# Fitting a β-sheet against the helical face of a histidine kinase

How does a small protein grip a surface that is partly oily and partly polar? The site on our target, a histidine kinase from Cytophagales (possibly a single domain of it), is largely helical and mixes hydrophobic side chains with threonines and acidic groups. Covering nonpolar surface releases water, but any polar group buried along the way needs a new partner.

Our binder is a 94-residue miniprotein that presents a β-sheet to this site. All the structures and binding effects that follow are computed, and none has been measured.

Target sequence: MGELQILLAEDNKLNQLMIRKVVEDFGFALDIVETGREAVDKLAKQHYDLILMDVHMPEMDGYTATKYIRENMGKKSNIPIIVVTSPSDRKEHIQSLLLGANTFISKPIDPEELFTEITTLVIKNTVWN

Starting binder: QRERPEMHVVEFEPDPDDDDPDALRAFGIFSGRVRGRTRYIFVLVARSGDVLDHKPISERRFRELVRLARRLNRNPRERPAAIPFLLSLMDDDD

Modelled complex:
């Protein structure tokens, strides 16, 4: 059994620090990128078990990156993606699922909720892929 | 001493004579630190993809299930015999 490898796409430094602490406390490895383009490029070069994808990023946003990954990454196109959204935008939640995210989680991140979603998606991905 | 995170997953082959979407497809056990505490999680997934159970378990139960998972991964023929026990854990208050 290997350590879970998580990719976070998030441009806000405070959010990066908060999410890093949560994910590393779980015992998972975390790489951070700051744009959707960087997330796509990193996924192409390295193995990840799951992506945490913020919506609002410069250059390529999380919606565009999610769509790109689902359409263009071959075996990696089915990677679990959790979209991290702002607290109250229902339109963003629905839009993320329509573009291919597996689920969403609202900021501020609840560590129990995040752990539950990660473990659920990882076991499903192991079974179906 | 700090425990390292662990993850173990065991898959169960579909029975071609049984198309029950609620039949067990996999179990998983996970450990990790959440809000400063070590949490041990038990997960059951159905053939349909639905989560049958996802709950905390004690460290004692986690260690028991790690040993079981390792045995089942070494001895796949034993996997079906473990299913009734794993399903019984859905009602267990550990």
């Amino acid at each position: 059994m290997g350590e879970l490898q998580i990719l976070l796409a998030e441009d806000n430094k405070l959010n990066q620090l908060m999410i890093r602490k949560v994910v590393e406390d779980f015992g998972f490895a975390l790489d951070i990128v700051e744009t959707g383009r960087e997330a796509v490029d990193k996924l192409a070069k390295q193995h990840y078990d799951l992506i945490l994808m913020d919506v609002h990023m410069p250059e390529m946003d999380g919606y565009t990156a999610t769509k790109y990954i689902r359409e263009n990454m071959g075996k990696k196109s089915n990677i679990p993606i959790i979209v991290v959204t702002s607290p109250s935008d229902r339109k963003e939640h629905i839009q993320s699922l329509l573009l291919g995210a597996n689920t969403f989680i609202s900021k501020p991140i609840d560590p129990e909720e995040l752990f539950t979603e990660i473990t659920t998606l990882v076991i499903k991905n192991t079974v179906w892929n | 001493q700090r425990e390292r995170p662990e993850m173990h997953v065991v898959e169960f082959e579909p029975d071609p004579d049984d198309d029950d979407p609620d039949a067990l497809r996999a179990f998983g056990i996970f450990s990790g630190r959440v809000r400063g505490r070590t949490r041990y999680i038990f997960v059951l997934v159905a053939r349909s993809g639905d989560v049958l159970d996802h709950k905390p378990i004690s460290e004692r139960r986690f260690r028991e299930l790690v040993r079981l998972a390792r045995r089942l991964n070494r001895n796949p023929r034993e996997r079906p015999a473990a299913i009734p026990f794993l399903l019984s854990l859905m009602d267990d208050d550990d």

Each mutant is made from the best design so far and compared with it.

## The sheet facing the target's last helix

Q: Binder Glu11, on the first strand, rests against target Val127. Is the Glu11 to Arg mutant predicted to bind less well than the starting design?

A: No, about as well, and the starting design stays. Arg11 lies against target Thr126 and hydrogen-bonds to its backbone, apparently trading one contact for another of similar worth.

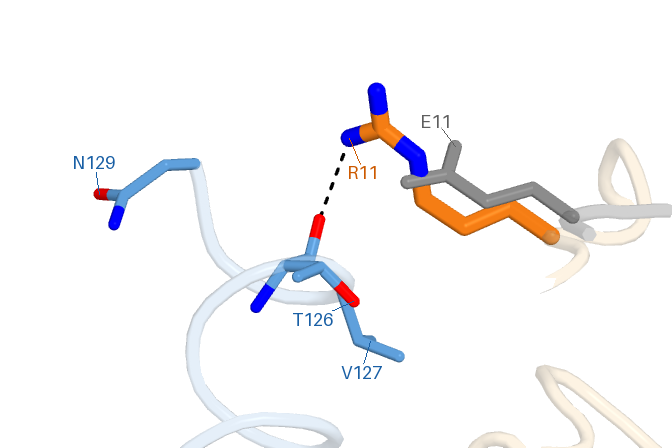
Glu11 to Arg near target Thr126, Val127 and Asn129, with the old side chain gray, the new one orange and target residues blue. Only one of the repeated predictions is pictured each time, with dashes for its possible hydrogen bonds; the discussion ignores those that don't recur across predictions.

Q: Binder Val34, on the second strand, nestles among target Phe26, Pro111, Glu112 and Phe115. What follows from replacing it with His while Glu11, beside target Val127, becomes Thr?

A: Predicted binding becomes far weaker, and both replacements are dropped. The mutant cannot be placed reliably on the target. A larger, polar ring may suit valine's mostly nonpolar niche poorly, but the two effects cannot be separated.

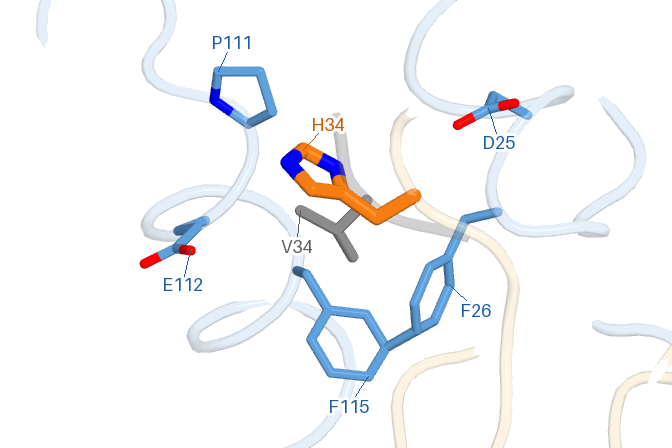
Val34 to His, with target Phe26, Pro111, Glu112 and Phe115.

Q: On the binder's second strand, Arg25 contacts target Val127, while Ala26 grazes target Ile123 and Val127. Which is predicted to bind more tightly, the mutant with Arg25 to Trp and Ala26 to Met, or the starting design?

A: The starting design, so we keep it. Trp25 meets target Val127 and Trp128, and Met26 presses on target Ile123 and Val127. The added bulk may stop the sheet from settling, though either replacement could be responsible.

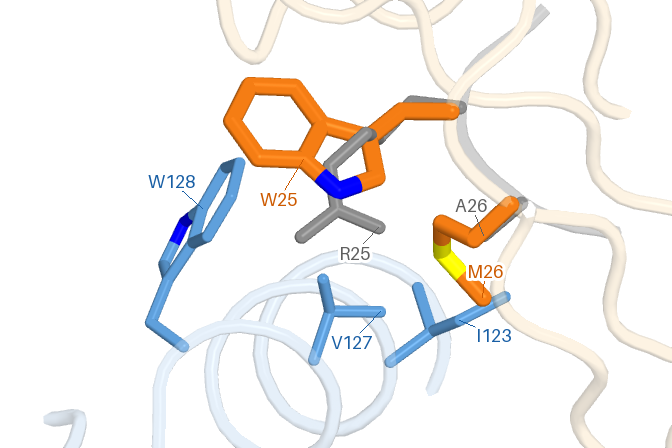
Arg25 to Trp and Ala26 to Met, with target Ile123, Val127 and Trp128.

Q: Take binder Ala26 alone, with its light touch on target Ile123 and Val127. Is the Ala26 to Gly mutant predicted to bind less well?

A: No, it is predicted to bind better, and it becomes the best design so far. Gly26 only brushes target Val127, but binder Met7 now reaches target Ile123, and binder Val9 reaches target Thr126 and Val127. Binder Arg33 loses its backbone hydrogen bonds to target Asp25 and Phe26, and binder Val45 leaves target Ile123. Removing a methyl group probably lets the first strand settle closer to the helix.

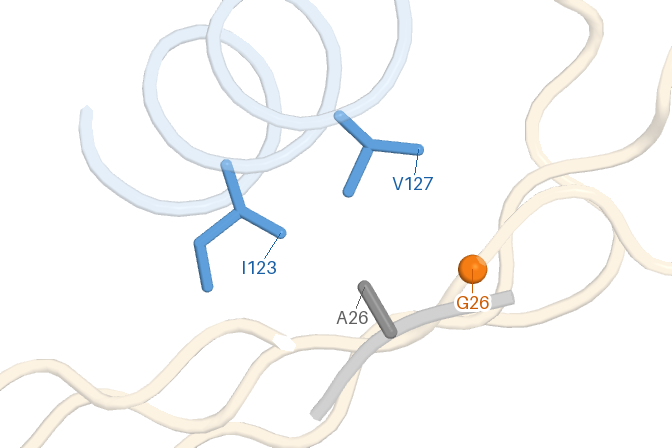
Ala26 to Gly, with target Ile123 and Val127.

Q: Binder Val43, on the third strand, sits against target Thr120 and Ile123. What does Val43 to Ile do to binding?

A: Computed binding becomes far weaker, so valine stays. Ile43 touches target Thr119 and Ile123, while binder Met7, Val9 and Phe30 lose target Ile123, Val127 and Leu4, respectively. Other contacts form, but one extra carbon in a snug spot seems to shift the sheet unfavorably.

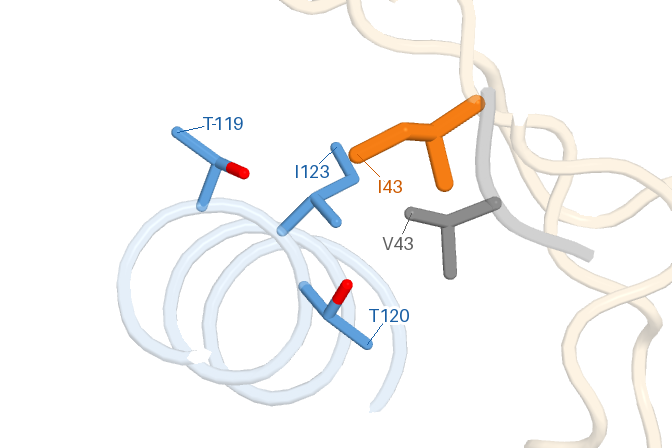
Val43 to Ile, with target Thr119, Thr120 and Ile123.

## The second strand and its neighbors

Q: Binder Arg25 now lies along target Val127 and Trp128. Compare Arg25 to Trp alone with the best design so far: which should bind more tightly?

A: Neither; the predictions look equivalent, and arginine stays. Tryptophan covers the same residues. This casts suspicion on Met26 in the earlier pair, although that pair was tested on the starting design.

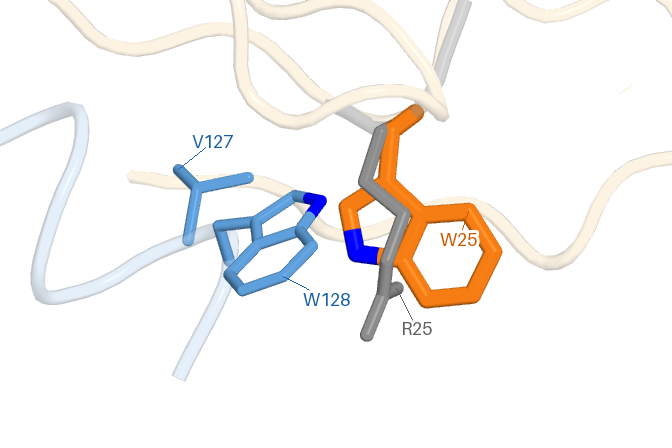
Arg25 to Trp, with target Val127 and Trp128.

Q: Binder Gly32, on the second strand, just reaches target Phe115, and binder Ser48, in a loop, skims target Trp128. Is the mutant with Gly32 to Gln and Ser48 to Asp expected to bind less well?

A: Yes, far less well in the prediction, and it is set aside. No dependable bound arrangement emerges. Glutamine may need room that glycine did not, but the new negative charge could also contribute.

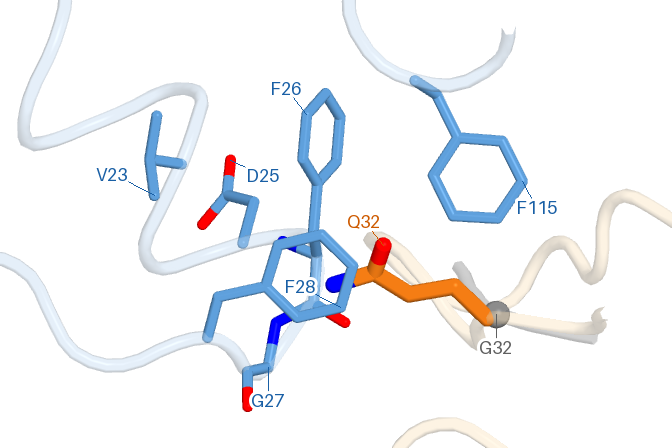
Gly32 to Gln laid onto the earlier design's pose, with target Val23, Asp25, Phe26, Gly27, Phe28 and Phe115.

Q: Binder Phe27, on the second strand, makes only glancing contact with target Ile123 and Val127. What is the consequence of Phe27 to Gln?

A: Modelled binding weakens, so phenylalanine remains. Gln27 still grazes target Ile123, but binder Met7, Val9 and Phe30 lose the same contacts as with Ile43, while hydrogen bonds to the target backbone appear elsewhere. Perhaps the aromatic ring supports the shape of the sheet.

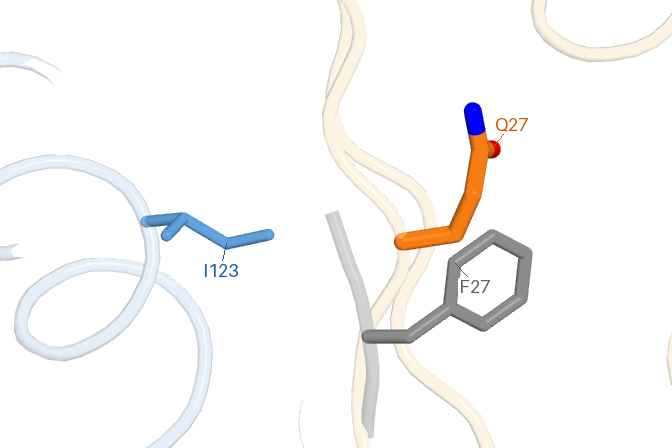
Phe27 to Gln, with target Ile123.

Q: Binder Met7, on the first strand, spans target Met1 and Ile123, while binder Ala46, on the third, brushes target Trp128. Which is predicted to bind more tightly, the mutant with Met7 to Val and Ala46 to Gln, or the best design so far?

A: The best design so far, by a wide margin, and it stays. Val7 keeps target Met1 but loses Ile123, and Gln46 remains marginal to the interface. Valine's shorter reach is a plausible cause, though this pair does not isolate it.

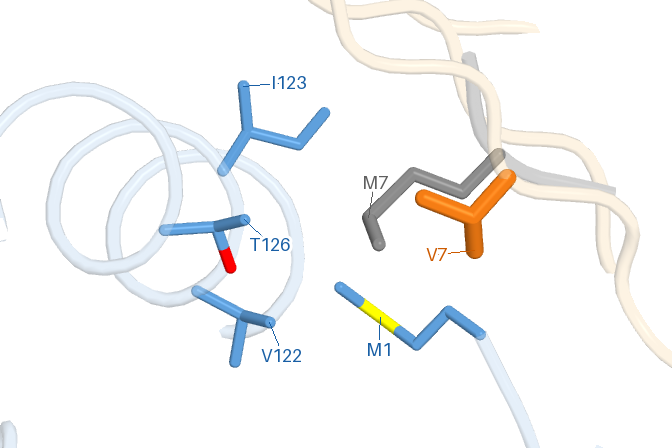
Met7 to Val, with target Met1, Val122, Ile123 and Thr126.

Q: Binder Gly26 hardly meets target Val127. Is the Gly26 to Val mutant predicted to bind less well?

A: Yes, less well, so glycine is retained. Val26 contacts target Ile123 and Val127, but binder Met7 loses target Ile123, and binder Val9 loses target Thr126 and Val127. These are the very contacts that came with glycine, suggesting that a side chain here props the first strand away.

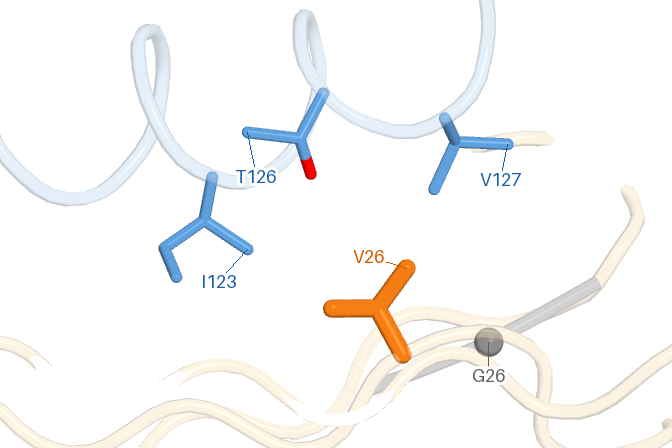
Gly26 to Val, with target Ile123, Thr126 and Val127.

## The first strand and the target's chain ends

Q: Binder Glu11 now only skims target Val127, and binder Ile29, on the second strand, grazes target Ile123. What happens with Glu11 to Arg and Ile29 to Val together?

A: Predicted binding becomes stronger, and both replacements are carried forward. Arg11 lightly touches target Thr126, Val127 and Asn129, and Val29 still grazes target Ile123. These faint contacts do not explain the gain. Arg11 alone made little difference earlier, but on a different background, so neither replacement can claim the credit.

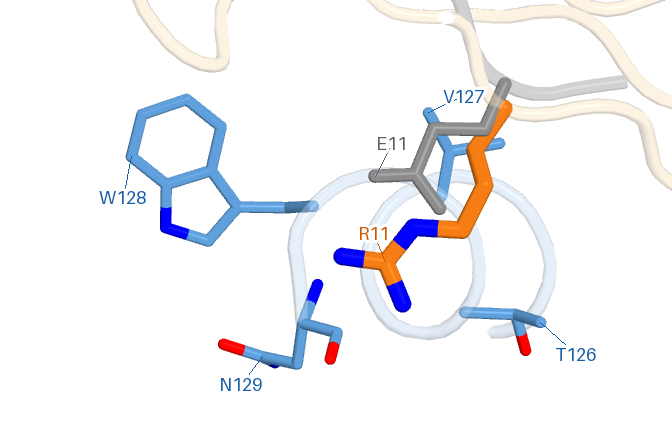
Glu11 to Arg, with target Thr126, Val127, Trp128 and Asn129.

Q: Binder Met7 now rests on target Val122 and Ile123. Compare the Met7 to Leu mutant with the best design so far: which should bind more tightly?

A: The prediction favors the best design so far, and methionine stays. Leu7 keeps target Ile123 but exchanges Val122 for Met1. Methionine's flexible, unbranched chain may follow this surface better than branched leucine or valine.

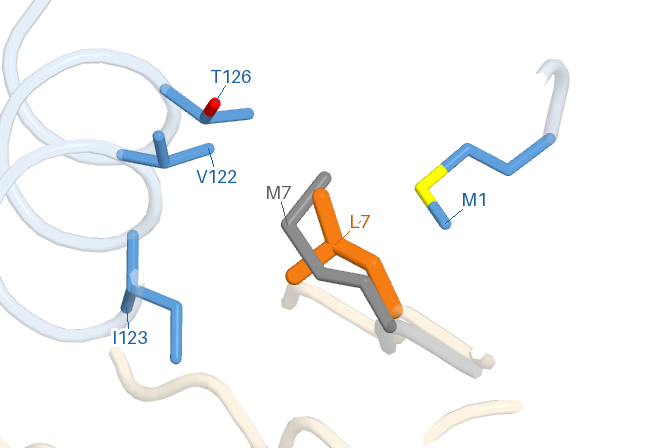
Met7 to Leu, with target Met1, Val122, Ile123 and Thr126.

## The rim and middle of the sheet

Q: Binder His54, on the fourth strand, touches target Thr120 and hydrogen-bonds to it. Is the His54 to Arg mutant predicted to bind less well?

A: No, its computed binding is better, and it becomes the best design so far. Arg54 keeps the hydrogen bond, reaches target Thr116 and forms a salt bridge with target Glu117. Binder Phe30 loses target Phe115, and binder Val51 loses target Thr120 and Lys124. A polar group without histidine's rigid ring may fit more easily here, though the contacts alone cannot establish the cause.

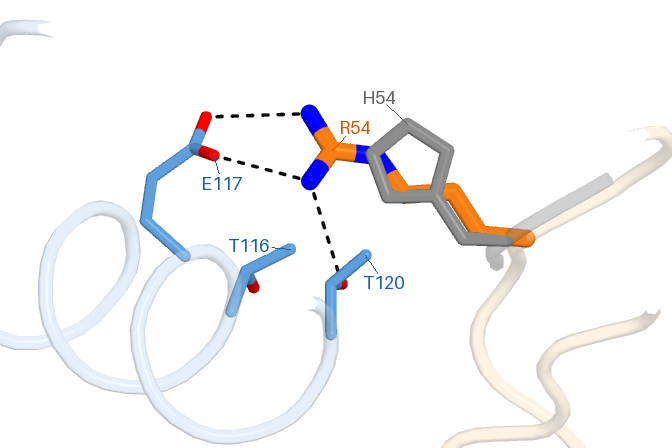
His54 to Arg, with target Thr116, Glu117 and Thr120.

Q: Binder Val34 still sits among target Phe26, Pro111, Glu112 and Phe115. What consequence does Val34 to Ile have?

A: Essentially none for predicted binding, so valine stays. Ile34 meets the same residues. This niche seems able to take the extra carbon that binder position 43 could not.

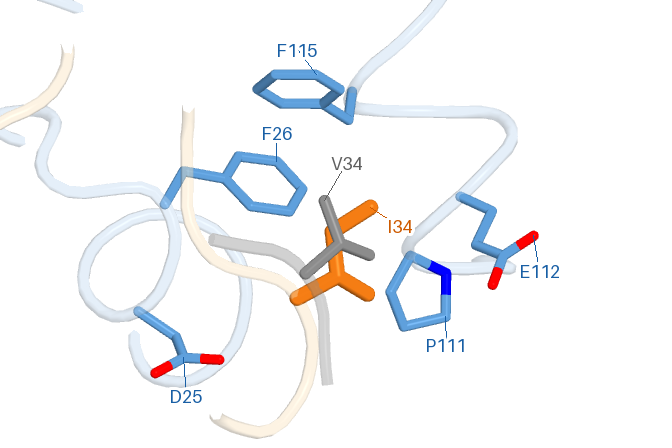
Val34 to Ile, with target Phe26, Pro111, Glu112 and Phe115.

Q: Binder Arg47, in a loop, just brushes target Trp128. Which is expected to bind more tightly, the Arg47 to Met mutant or the best design so far?

A: Neither; they look alike in the prediction, and arginine remains. Met47 touches target Trp128 just as lightly, so this side chain probably contributes little.

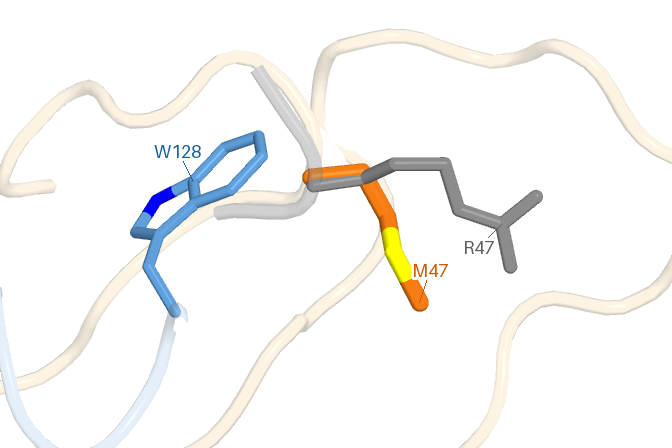
Arg47 to Met, with target Trp128.

Q: Binder Gly28, on the second strand, has slight contact with target Ile123. Is the Gly28 to Trp mutant predicted to bind less well?

A: Yes, far less well, and glycine is kept. The complex cannot be modelled with confidence, so there are no new contacts to read. The large indole ring probably finds no room between sheet and helix.

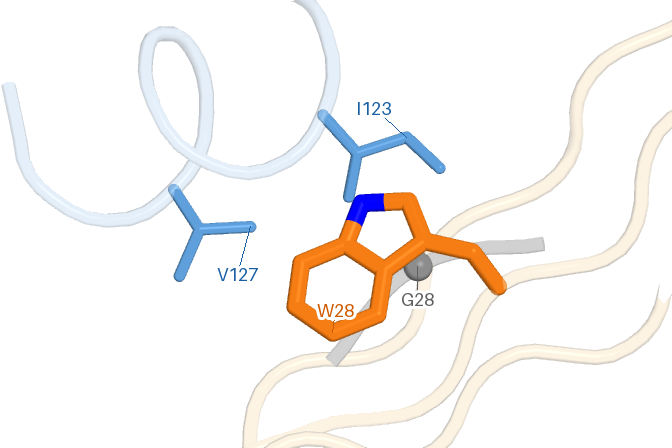
Gly28 to Trp, with target Ile123 and Val127.

Q: Binder Arg54 contacts target Thr116, pairs with target Glu117 and hydrogen-bonds to target Thr120. What does Arg54 to Ser do to binding?

A: Predicted binding is about unchanged, and arginine stays. Ser54 retains only target Thr120, including the hydrogen bond, while binder Phe30 and Val51 regain the contacts lost when arginine arrived. The salt bridge thus appears dispensable. Histidine made much the same contacts as serine, so they do not explain its poorer showing.

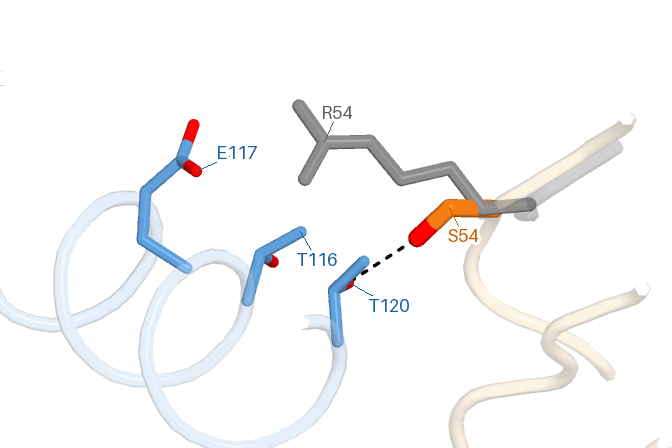
Arg54 to Ser, with target Thr116, Glu117 and Thr120.

## The whole interface

The best design overall carries Glu11 to Arg, Ala26 to Gly, Ile29 to Val and His54 to Arg, and is predicted to bind far better than the starting design.

Final binder: QRERPEMHVVRFEPDPDDDDPDALRGFGVFSGRVRGRTRYIFVLVARSGDVLDRKPISERRFRELVRLARRLNRNPRERPAAIPFLLSLMDDDD

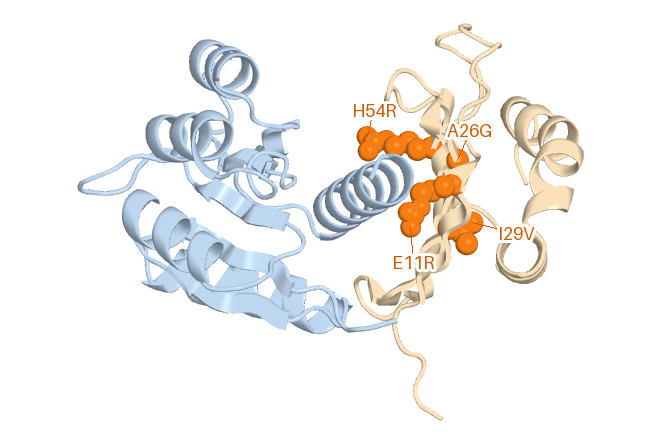
The final complex, with the target pale blue, the binder pale orange and side chains that differ from the start as orange spheres.

What, then, does this target want? The predictions favor a close-fitting nonpolar sheet over its last helix, around target Ile123 and Val127. Binder Met7, Val9, Phe30, Ile41, Val43 and Val45 supply that surface, with flexible methionine preferred at 7 and compact valine at 43. Either valine or isoleucine at binder position 34 suits the niche beside target Phe26 and Phe115.

At the rim, binder Arg35 and Arg39 form modelled salt bridges with target Asp110 and Glu112, though neither was varied. Binder position 54 does well with arginine or serine hydrogen-bonding to target Thr120, and binder positions 25 and 47 tolerate the single replacements tried.

The predictions also favor empty space in certain places: glycine at binder positions 26 and 28 and, less certainly, 32. They argue against adding bulk there, enlarging binder Val43, or trading binder Phe27 for polar glutamine. On this surface, a new contact seems a poor bargain when it pulls neighboring side chains off the helix.